# Mutating a nanobody against a Micrococcaceae DUF4262 protein

The target was a DUF4262 domain-containing protein from Micrococcaceae, possibly a single domain of it. The nanobody's site spanned a stretch of strands and the neighboring loops and helical surface.

Target sequence: MCNGITREQINAKTNRHIQEYGRSIVYVEADATSGSYGYTVGLSKVGHPEFLVRGMGPEDTMQMLNGFSESVLSRGEKFGQGHTANWKDGSLLFFSTVSGRLHLLIPAAYSRYAQRTRLLEISFVGEDVPYSVLAARKN

Starting nanobody: QLQLVESGGGLVQAGGSLRLSCTASGSVLSMGWFRQGPGKEREFVAYINFDNGRKYYADSVKGRFTISRDNAKNTLYLQMNSLKSEDTAVYYCAAHRYSLFSEQVWGKGTRVTVSS

Predicted structure:
Amino acid sequence: MCNGITREQINAKTNRHIQEYGRSIVYVEADATSGSYGYTVGLSKVGHPEFLVRGMGPEDTMQMLNGFSESVLSRGEKFGQGHTANWKDGSLLFFSTVSGRLHLLIPAAYSRYAQRTRLLEISFVGEDVPYSVLAARKN
Amino acid sequence: QLQLVESGGGLVQAGGSLRLSCTASGSVLSMGWFRQGPGKEREFVAYINFDNGRKYYADSVKGRFTISRDNAKNTLYLQMNSLKSEDTAVYYCAAHRYSLFSEQVWGKGTRVTVSS
């Protein structure tokens, strides 16, 4: 547990980013038991779920979360369970509703929006052996 | 603007086959199929990226469904084999434009009913 000054500094930075950009991005470093992830704080103000993505380095996390946040905030786009998108390398992204324990997973968002907080996890759809190749061989 | 036109839905007996088609009115980065069964949320079925040819399938359809395209006609296909009653749904074509961070464009859907 860091001292209270650290929490105040993080909170103030988050507030400035929300005020200036309409959202803030929080990046949580990996530890011995959990991988890294990032999430948004601020989309709840416009009635949209926050976004979360796991396992990307800080730069790609910022790029992805800022890009989808701008789609919501500037273009009025809405994302939900079962939606897809493409990452810059053409990879398929999938959006899934996350329920339960949001106060633990995205505390900076939950502390601000409480029961209004909803969360969409952005994940990469894994590539398997192409079934078209296997199906063509059988027929 | 961008329009997606689906076809090929219908009634088919379990164990049978059906092929869905979807034609896009303009350039797209990728296209895919989703479905919504009775009382269920819309779910991912299959997807193909037109630039690199990568294909993705939901676990529930692997080995039974094949996604493919005809580049000359800007057309997406879904070959559905070994159909089960659980495959009964409205099937939606979806496409992504080259603009990153945009939501999908959706077709109107085509109904597939699998009778036992």

Nothing here was measured at the bench; both the structures and the effects on binding were computed predictions. Residues are numbered sequentially along each chain, not by an antibody scheme.

In the starting model, the binder's Ser30, Tyr47 and His96 hydrogen-bonded to target Asn86, while its CDR3 loop reached toward target Phe68 and Glu77. Each design was built on the best one so far, called the reference, and compared with it. Only improvements were carried forward.

## Design 1: S99P

Ser99, in the binder's CDR3, had no steady contact with the target. With proline there, the complex was predicted to be tighter, and S99P entered the reference.

Pro99 only grazed target Arg75. Nearby, binder Arg97 gained a salt bridge to target Glu77 and binder Leu100 met target Asn86, although binder Gln104 lost a hydrogen bond to target Thr84. Proline restricts the backbone, so it may have steadied a useful loop shape.

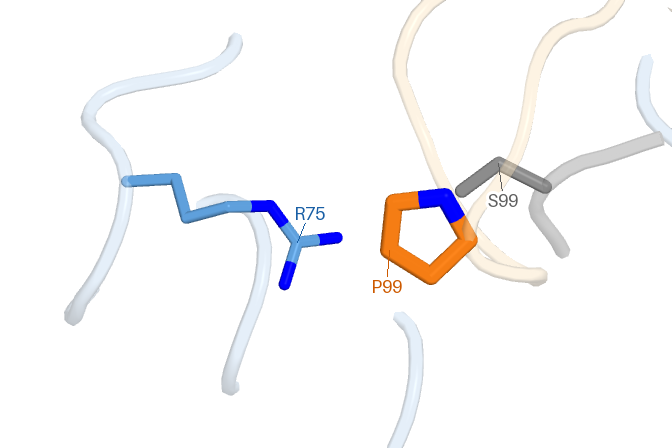
S99P beside target Arg75, with the old side chain in gray, the new one in orange and the target in blue. Dashes in these pictures mark polar contacts in a single prediction; some don't hold up in repeat predictions, and the text doesn't count them.

## Design 2: S102G

Binder Ser102, also in CDR3, brushed target Ser71, Arg75, Glu77 and Phe79. Taken on its own, S102G appeared to strongly disfavor predicted binding.

The mutant could not be placed reliably on the target, so its contacts offered no explanation. Glycine may have made the loop too flexible.

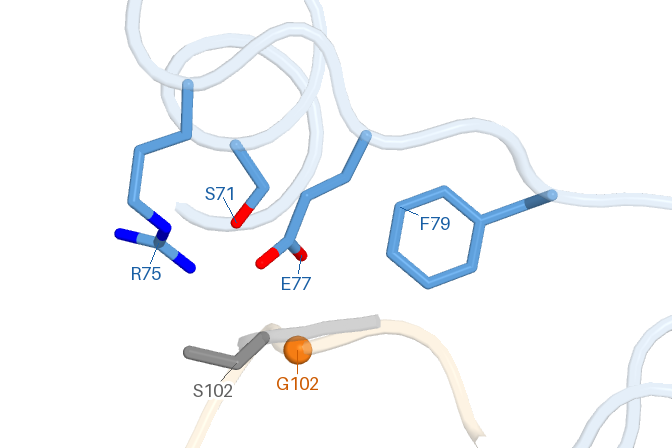
S102G with target Ser71, Arg75, Glu77 and Phe79.

## Design 3: E103R

Binder Glu103 lay against target Glu77, putting like charges together. Its backbone hydrogen-bonded to that residue, and its side chain to the backbone of target Lys78. The E103R change seemed to help in the model and was kept alongside S99P.

Arg103 formed a salt bridge with Glu77, retained the Lys78 bond and rested on target Phe79 and His83. The binder also repositioned, bringing its Tyr47 into a hydrogen bond with the backbone of target Gly90. Turning repulsion into attraction was the likeliest source of the gain.

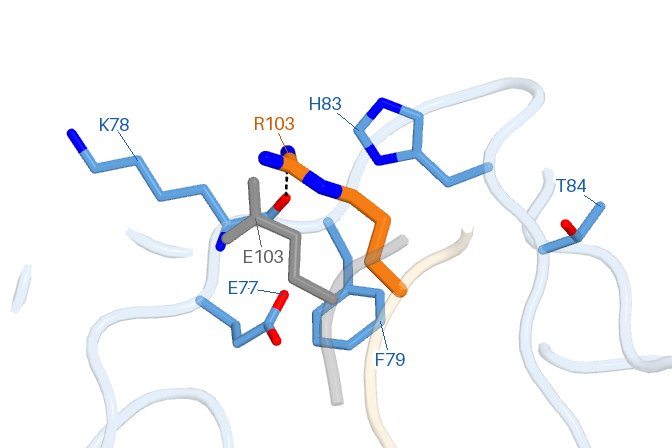
E103R among target Glu77, Lys78, Phe79, His83 and Thr84.

## Design 4: F101S

The ring of binder Phe101 nestled against target Gly67, Phe68 and Trp87, while its backbone bonded to target Ser71. The complex bearing F101S was predicted to be far looser than the reference.

Ser101 hydrogen-bonded to target Glu77 instead, and the binder moved. A small polar side chain probably could not replace the hydrophobic surface that phenylalanine had buried.

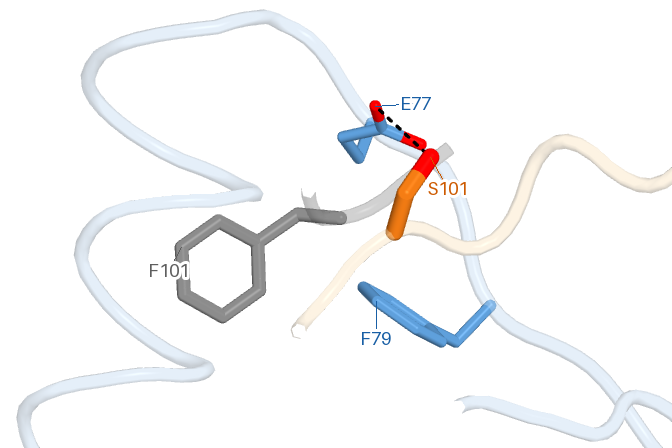
F101S near target Glu77 and Phe79, with the old binder overlaid on the new pose.

## Design 5: R103M

Binder Arg103 paired with target Glu77, bonded to the Lys78 backbone and leaned on Phe79 and His83. On its own, R103M appeared to weaken modelled binding greatly.

Met103 kept the ring contacts and reached Glu77 through its backbone, but the salt bridge and Lys78 bond were gone. A long, neutral side chain was apparently not enough here.

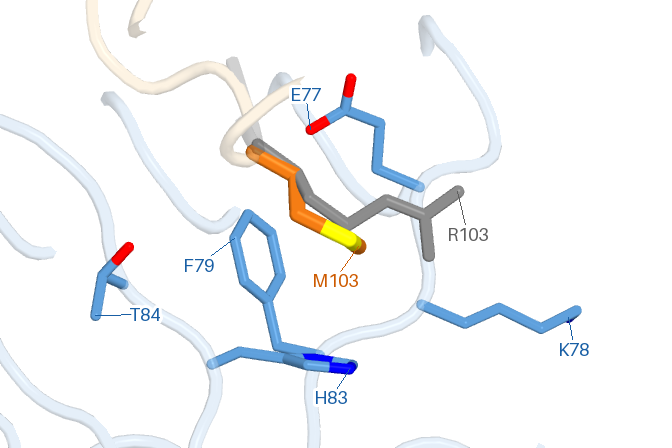
R103M with target Glu77, Lys78, Phe79, His83 and Thr84.

## Design 6: Y47I

Tyr47, at the edge of the binder's CDR2, hydrogen-bonded to target Asn86 and the Gly90 backbone, and lay against Leu92. The Y47I change seemed to hurt predicted binding.

Ile47 kept only the Leu92 contact, and the binder settled differently. Isoleucine suits a leucine neighbor but has no hydroxyl, which probably accounted for the loss.

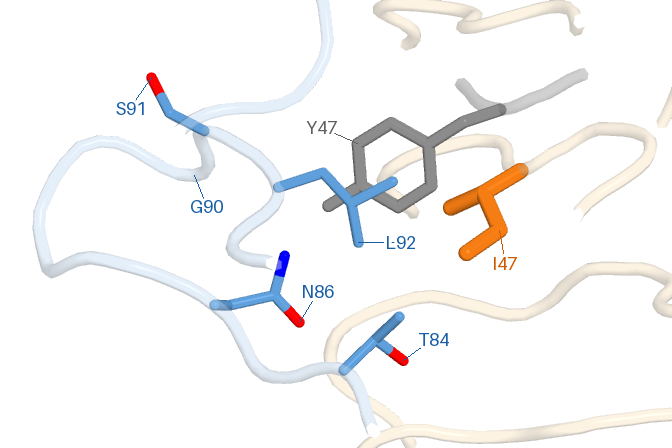
Y47I facing target Thr84, Asn86, Gly90, Ser91 and Leu92.

## Design 7: Q104D

Gln104, late in the binder's CDR3, touched target His83 and hydrogen-bonded to Thr84 through both backbone and side chain. The modelled complex with Q104D was about as tight as the reference, so glutamine stayed.

Asp104 reproduced those interactions. The backbone pairing needs no particular side chain, and a shorter polar group seemed able to supply the rest.

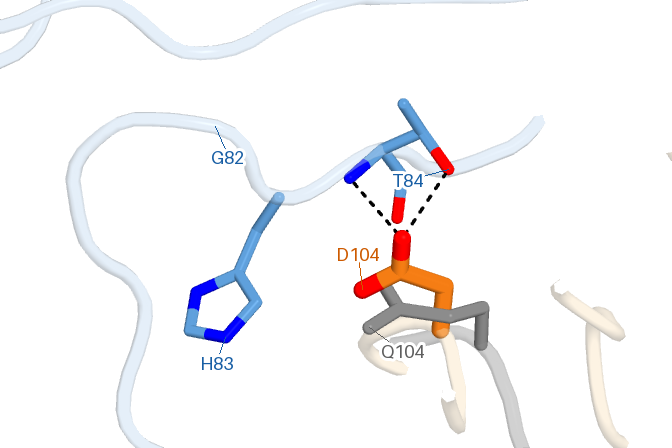
Q104D alongside target Gly82, His83 and Thr84.

## Design 8: Y47W

Tryptophan replaced binder Tyr47, which spanned target Asn86, Gly90 and Leu92. By itself, Y47W appeared to disfavor computed binding.

Trp47 still met Leu92 but lost the tyrosine's hydrogen bonds, and contacts gained elsewhere did not compensate. This suggested that an aromatic ring needed a well-placed hydroxyl to serve here.

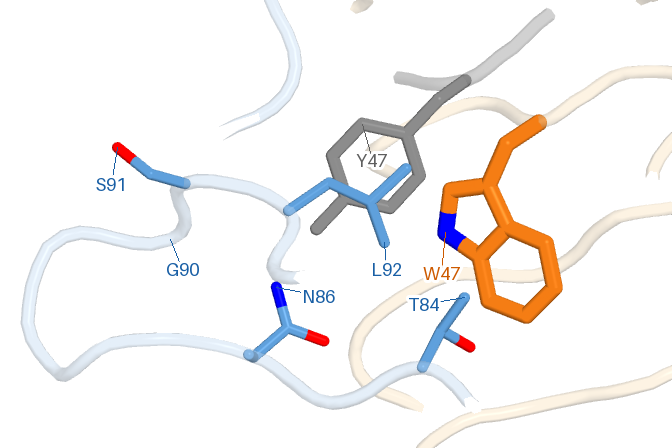
Y47W with target Thr84, Asn86, Gly90, Ser91 and Leu92.

## Design 9: H96L

His96, early in the binder's CDR3, lay along target Thr84, Ala85 and Asn86 and hydrogen-bonded to Thr84. The H96L change seemed to hurt badly in the prediction.

Leu96 still touched Ala85 and Asn86 but let go of Thr84. Binder Gln104 also lost its contact with target His83 and its side-chain bond to the Thr84 backbone. This largely polar strand probably needed a partner that could hydrogen-bond as well as fill space.

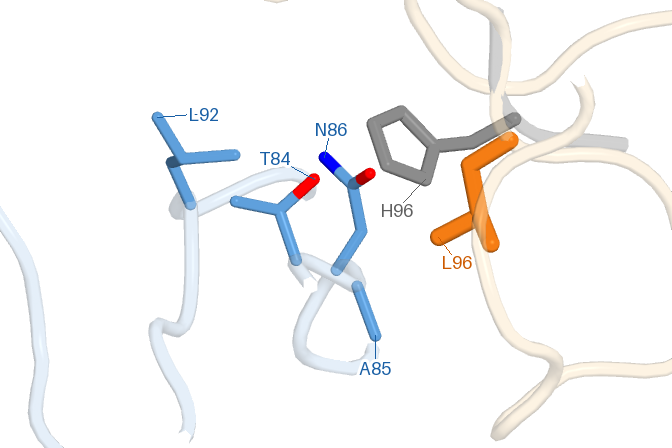
H96L against target Thr84, Ala85, Asn86 and Leu92.

## Design 10: S30A

Ser30, in the binder's CDR1, hydrogen-bonded to target Asn86. The complex carrying S30A was predicted to be looser than the reference.

Ala30 made only glancing contact with Asn86. Alanine is serine without the hydroxyl, so the missing hydrogen bond was the simplest explanation.

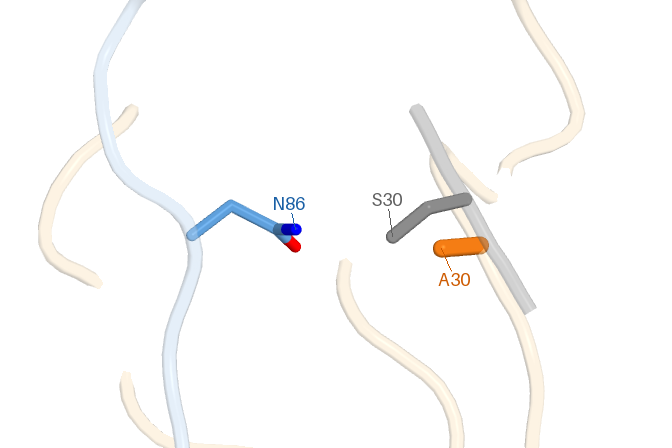
S30A next to target Asn86.

## Design 11: S102D

In the current reference, binder Ser102 skimmed target Arg75, Glu77, Thr84 and Ala85. Taken alone, S102D appeared to disfavor binding in the model.

Asp102 lightly touched target Phe68, Thr84 and Ala85, and the contacts did not explain the drop. A negative charge may have been unwelcome so near Glu77.

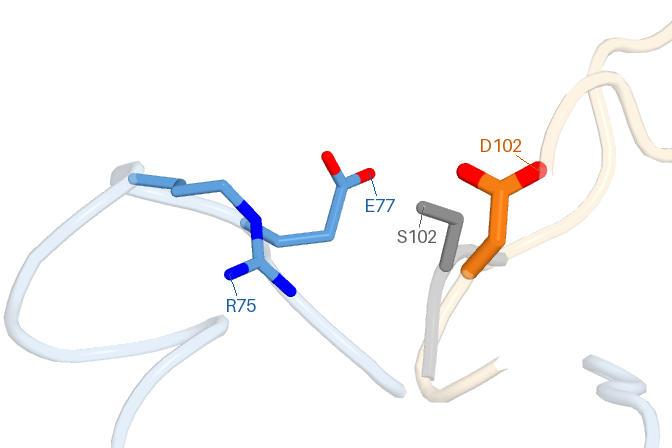
S102D near target Arg75 and Glu77.

## Design 12: S102G with Arg103 present

Glycine again replaced binder Ser102, now with Arg103 next door and the same faint contacts to target Arg75, Glu77, Thr84 and Ala85. The change seemed to hurt predicted binding severely.

Gly102 stayed loosely near Thr84 and Ala85, but the binder moved. Its Ser30 lost the hydrogen bond to target Asn86, and its Tyr47 the bond to target Gly90. Such distant effects suggested that serine helped shape the loop and seat the binder.

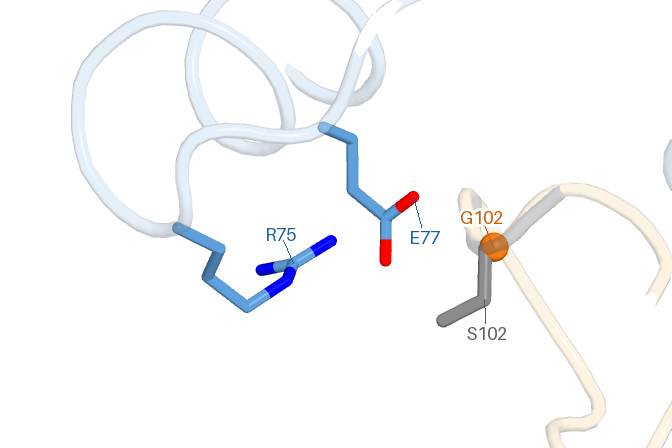
S102G beside target Arg75 and Glu77.

## Design 13: S30Q

Binder Ser30 reached target Asn86 with a short polar side chain, and glutamine offered a longer one. The S30Q complex was predicted to be much looser than the reference.

Gln30 still hydrogen-bonded to Asn86, but the binder was displaced. Its Tyr47 lost the bonds to target Asn86 and Gly90, and its Phe44 left target Leu92. Accommodating the extra length probably disrupted the neighbors.

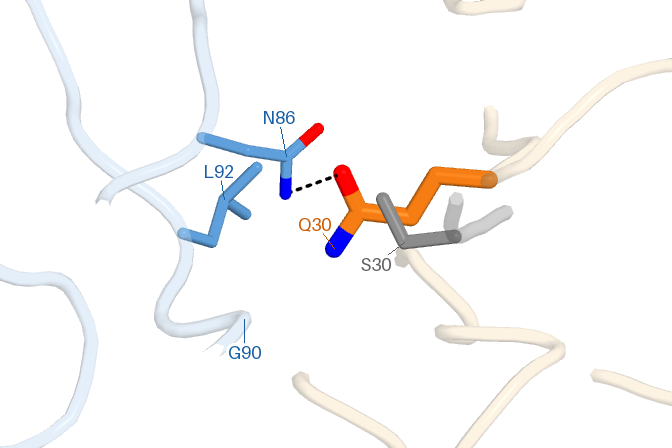
S30Q with target Asn86, Gly90 and Leu92.

## Design 14: R103S

Serine replaced binder Arg103, the partner of target Glu77, Lys78, Phe79 and His83. In isolation, R103S appeared to reduce predicted affinity.

Ser103 hydrogen-bonded to Glu77 and touched Phe79, but no longer reached Lys78 or His83. Binder Arg97 took up a salt bridge with Glu77, which may explain why serine cost less than methionine.

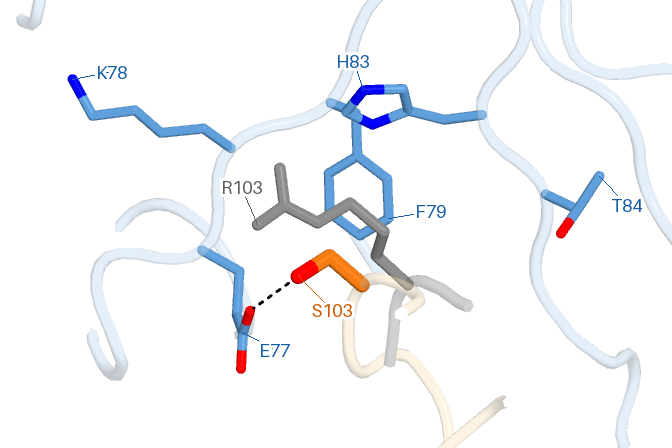
R103S among target Glu77, Lys78, Phe79, His83 and Thr84.

## Design 15: Y47L

Leucine took the place of binder Tyr47, with its polar links to target Asn86 and Gly90 and nonpolar contact with Leu92. The Y47L change seemed to hurt modelled binding.

Leu47 retained only Leu92, and binder Asn49 no longer rested against Gly90. As with isoleucine, hydrophobic contact apparently could not stand in for the hydroxyl.

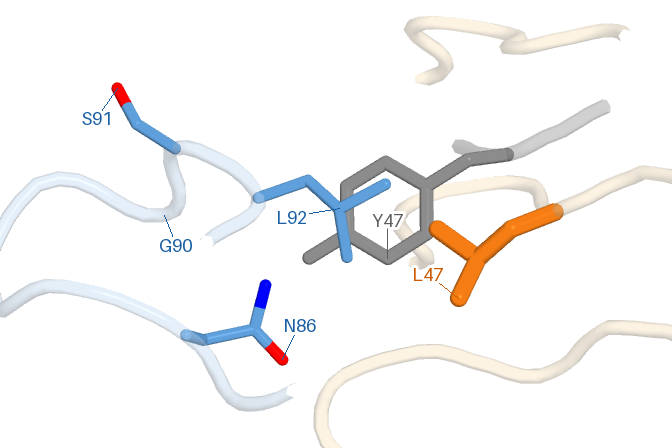
Y47L facing target Asn86, Gly90, Ser91 and Leu92.

## Design 16: Y56T

Tyr56, just past the binder's CDR2, lay against target Glu127 in the reference. The complex bearing Y56T was predicted to be tighter, and the mutation joined S99P and E103R.

Thr56 contacted target Val125 instead, with no other contact changes. A compact, branched side chain may have fitted this target loop better than a bulky ring.

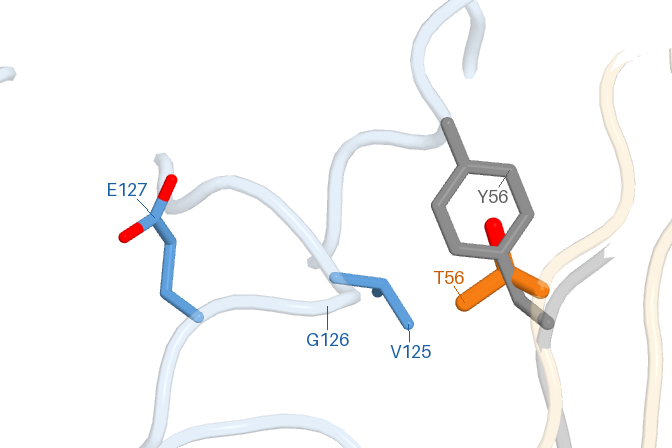
Y56T beside target Val125, Gly126 and Glu127.

## Design 17: T56V

Binder Thr56 rested on target Val125. Taken on its own, T56V appeared neutral for predicted binding, so threonine remained.

Val56 touched both Val125 and target Gly126. Valine has nearly the shape of threonine but no hydroxyl, suggesting that size and shape mattered more than polarity here.

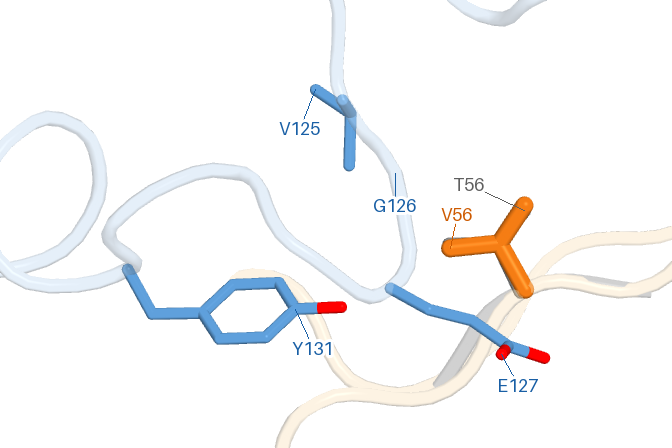
T56V with target Val125, Gly126, Glu127 and Tyr131.

## Design 18: Y47M

Binder Tyr47 still hydrogen-bonded to target Asn86 and Gly90 and leaned on Leu92. The Y47M change seemed to hurt in the prediction.

Met47 only brushed those residues, and binder Phe34, Phe44 and Asn49 lost contacts, though others appeared elsewhere. Flexible methionine probably supplied neither the ring's firm fit nor its polar tip.

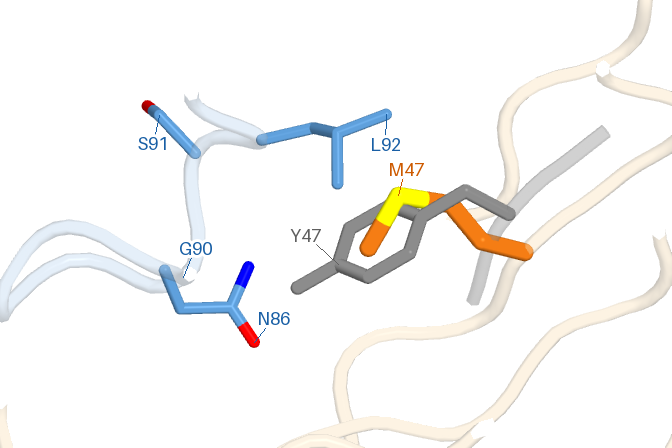
Y47M near target Asn86, Gly90, Ser91 and Leu92.

## The best design and what the target wants

The best variant was design 16, carrying Y56T, S99P and E103R. It was predicted to bind far better than the start, with a confidently modelled interface.

Final nanobody: QLQLVESGGGLVQAGGSLRLSCTASGSVLSMGWFRQGPGKEREFVAYINFDNGRKTYADSVKGRFTISRDNAKNTLYLQMNSLKSEDTAVYYCAAHRYPLFSRQVWGKGTRVTVSS

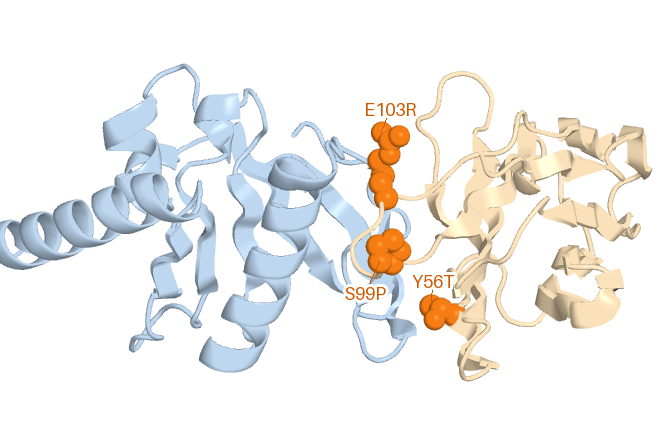
The whole final complex, with the target pale blue, the binder pale orange and the side chains changed from the start as orange spheres.

The predictions favored well-placed hydrogen bonds along the target's Thr84 to Asn86 strand. On the binder, that meant histidine at 96, a small hydroxyl side chain at 30, and tyrosine at 47, which also reached target Gly90 and Leu92. They also favored an aromatic anchor at binder position 101, against target Phe68 and Trp87, and arginine at 103, opposite target Glu77.

Binder Pro99 and Ser102 were preferred despite making little contact, probably for their effect on CDR3 shape. There was more freedom at binder position 56, where threonine or valine served, and at 104, which accepted glutamine or aspartate.

The predictions argued against an acidic or neutral residue at binder position 103, glycine or aspartate at 102, and a small polar residue at 101. They likewise disfavored a bulky tyrosine at 56, a longer side chain at 30, and giving up the hydrogen bonds made by Ser30, Tyr47 or His96.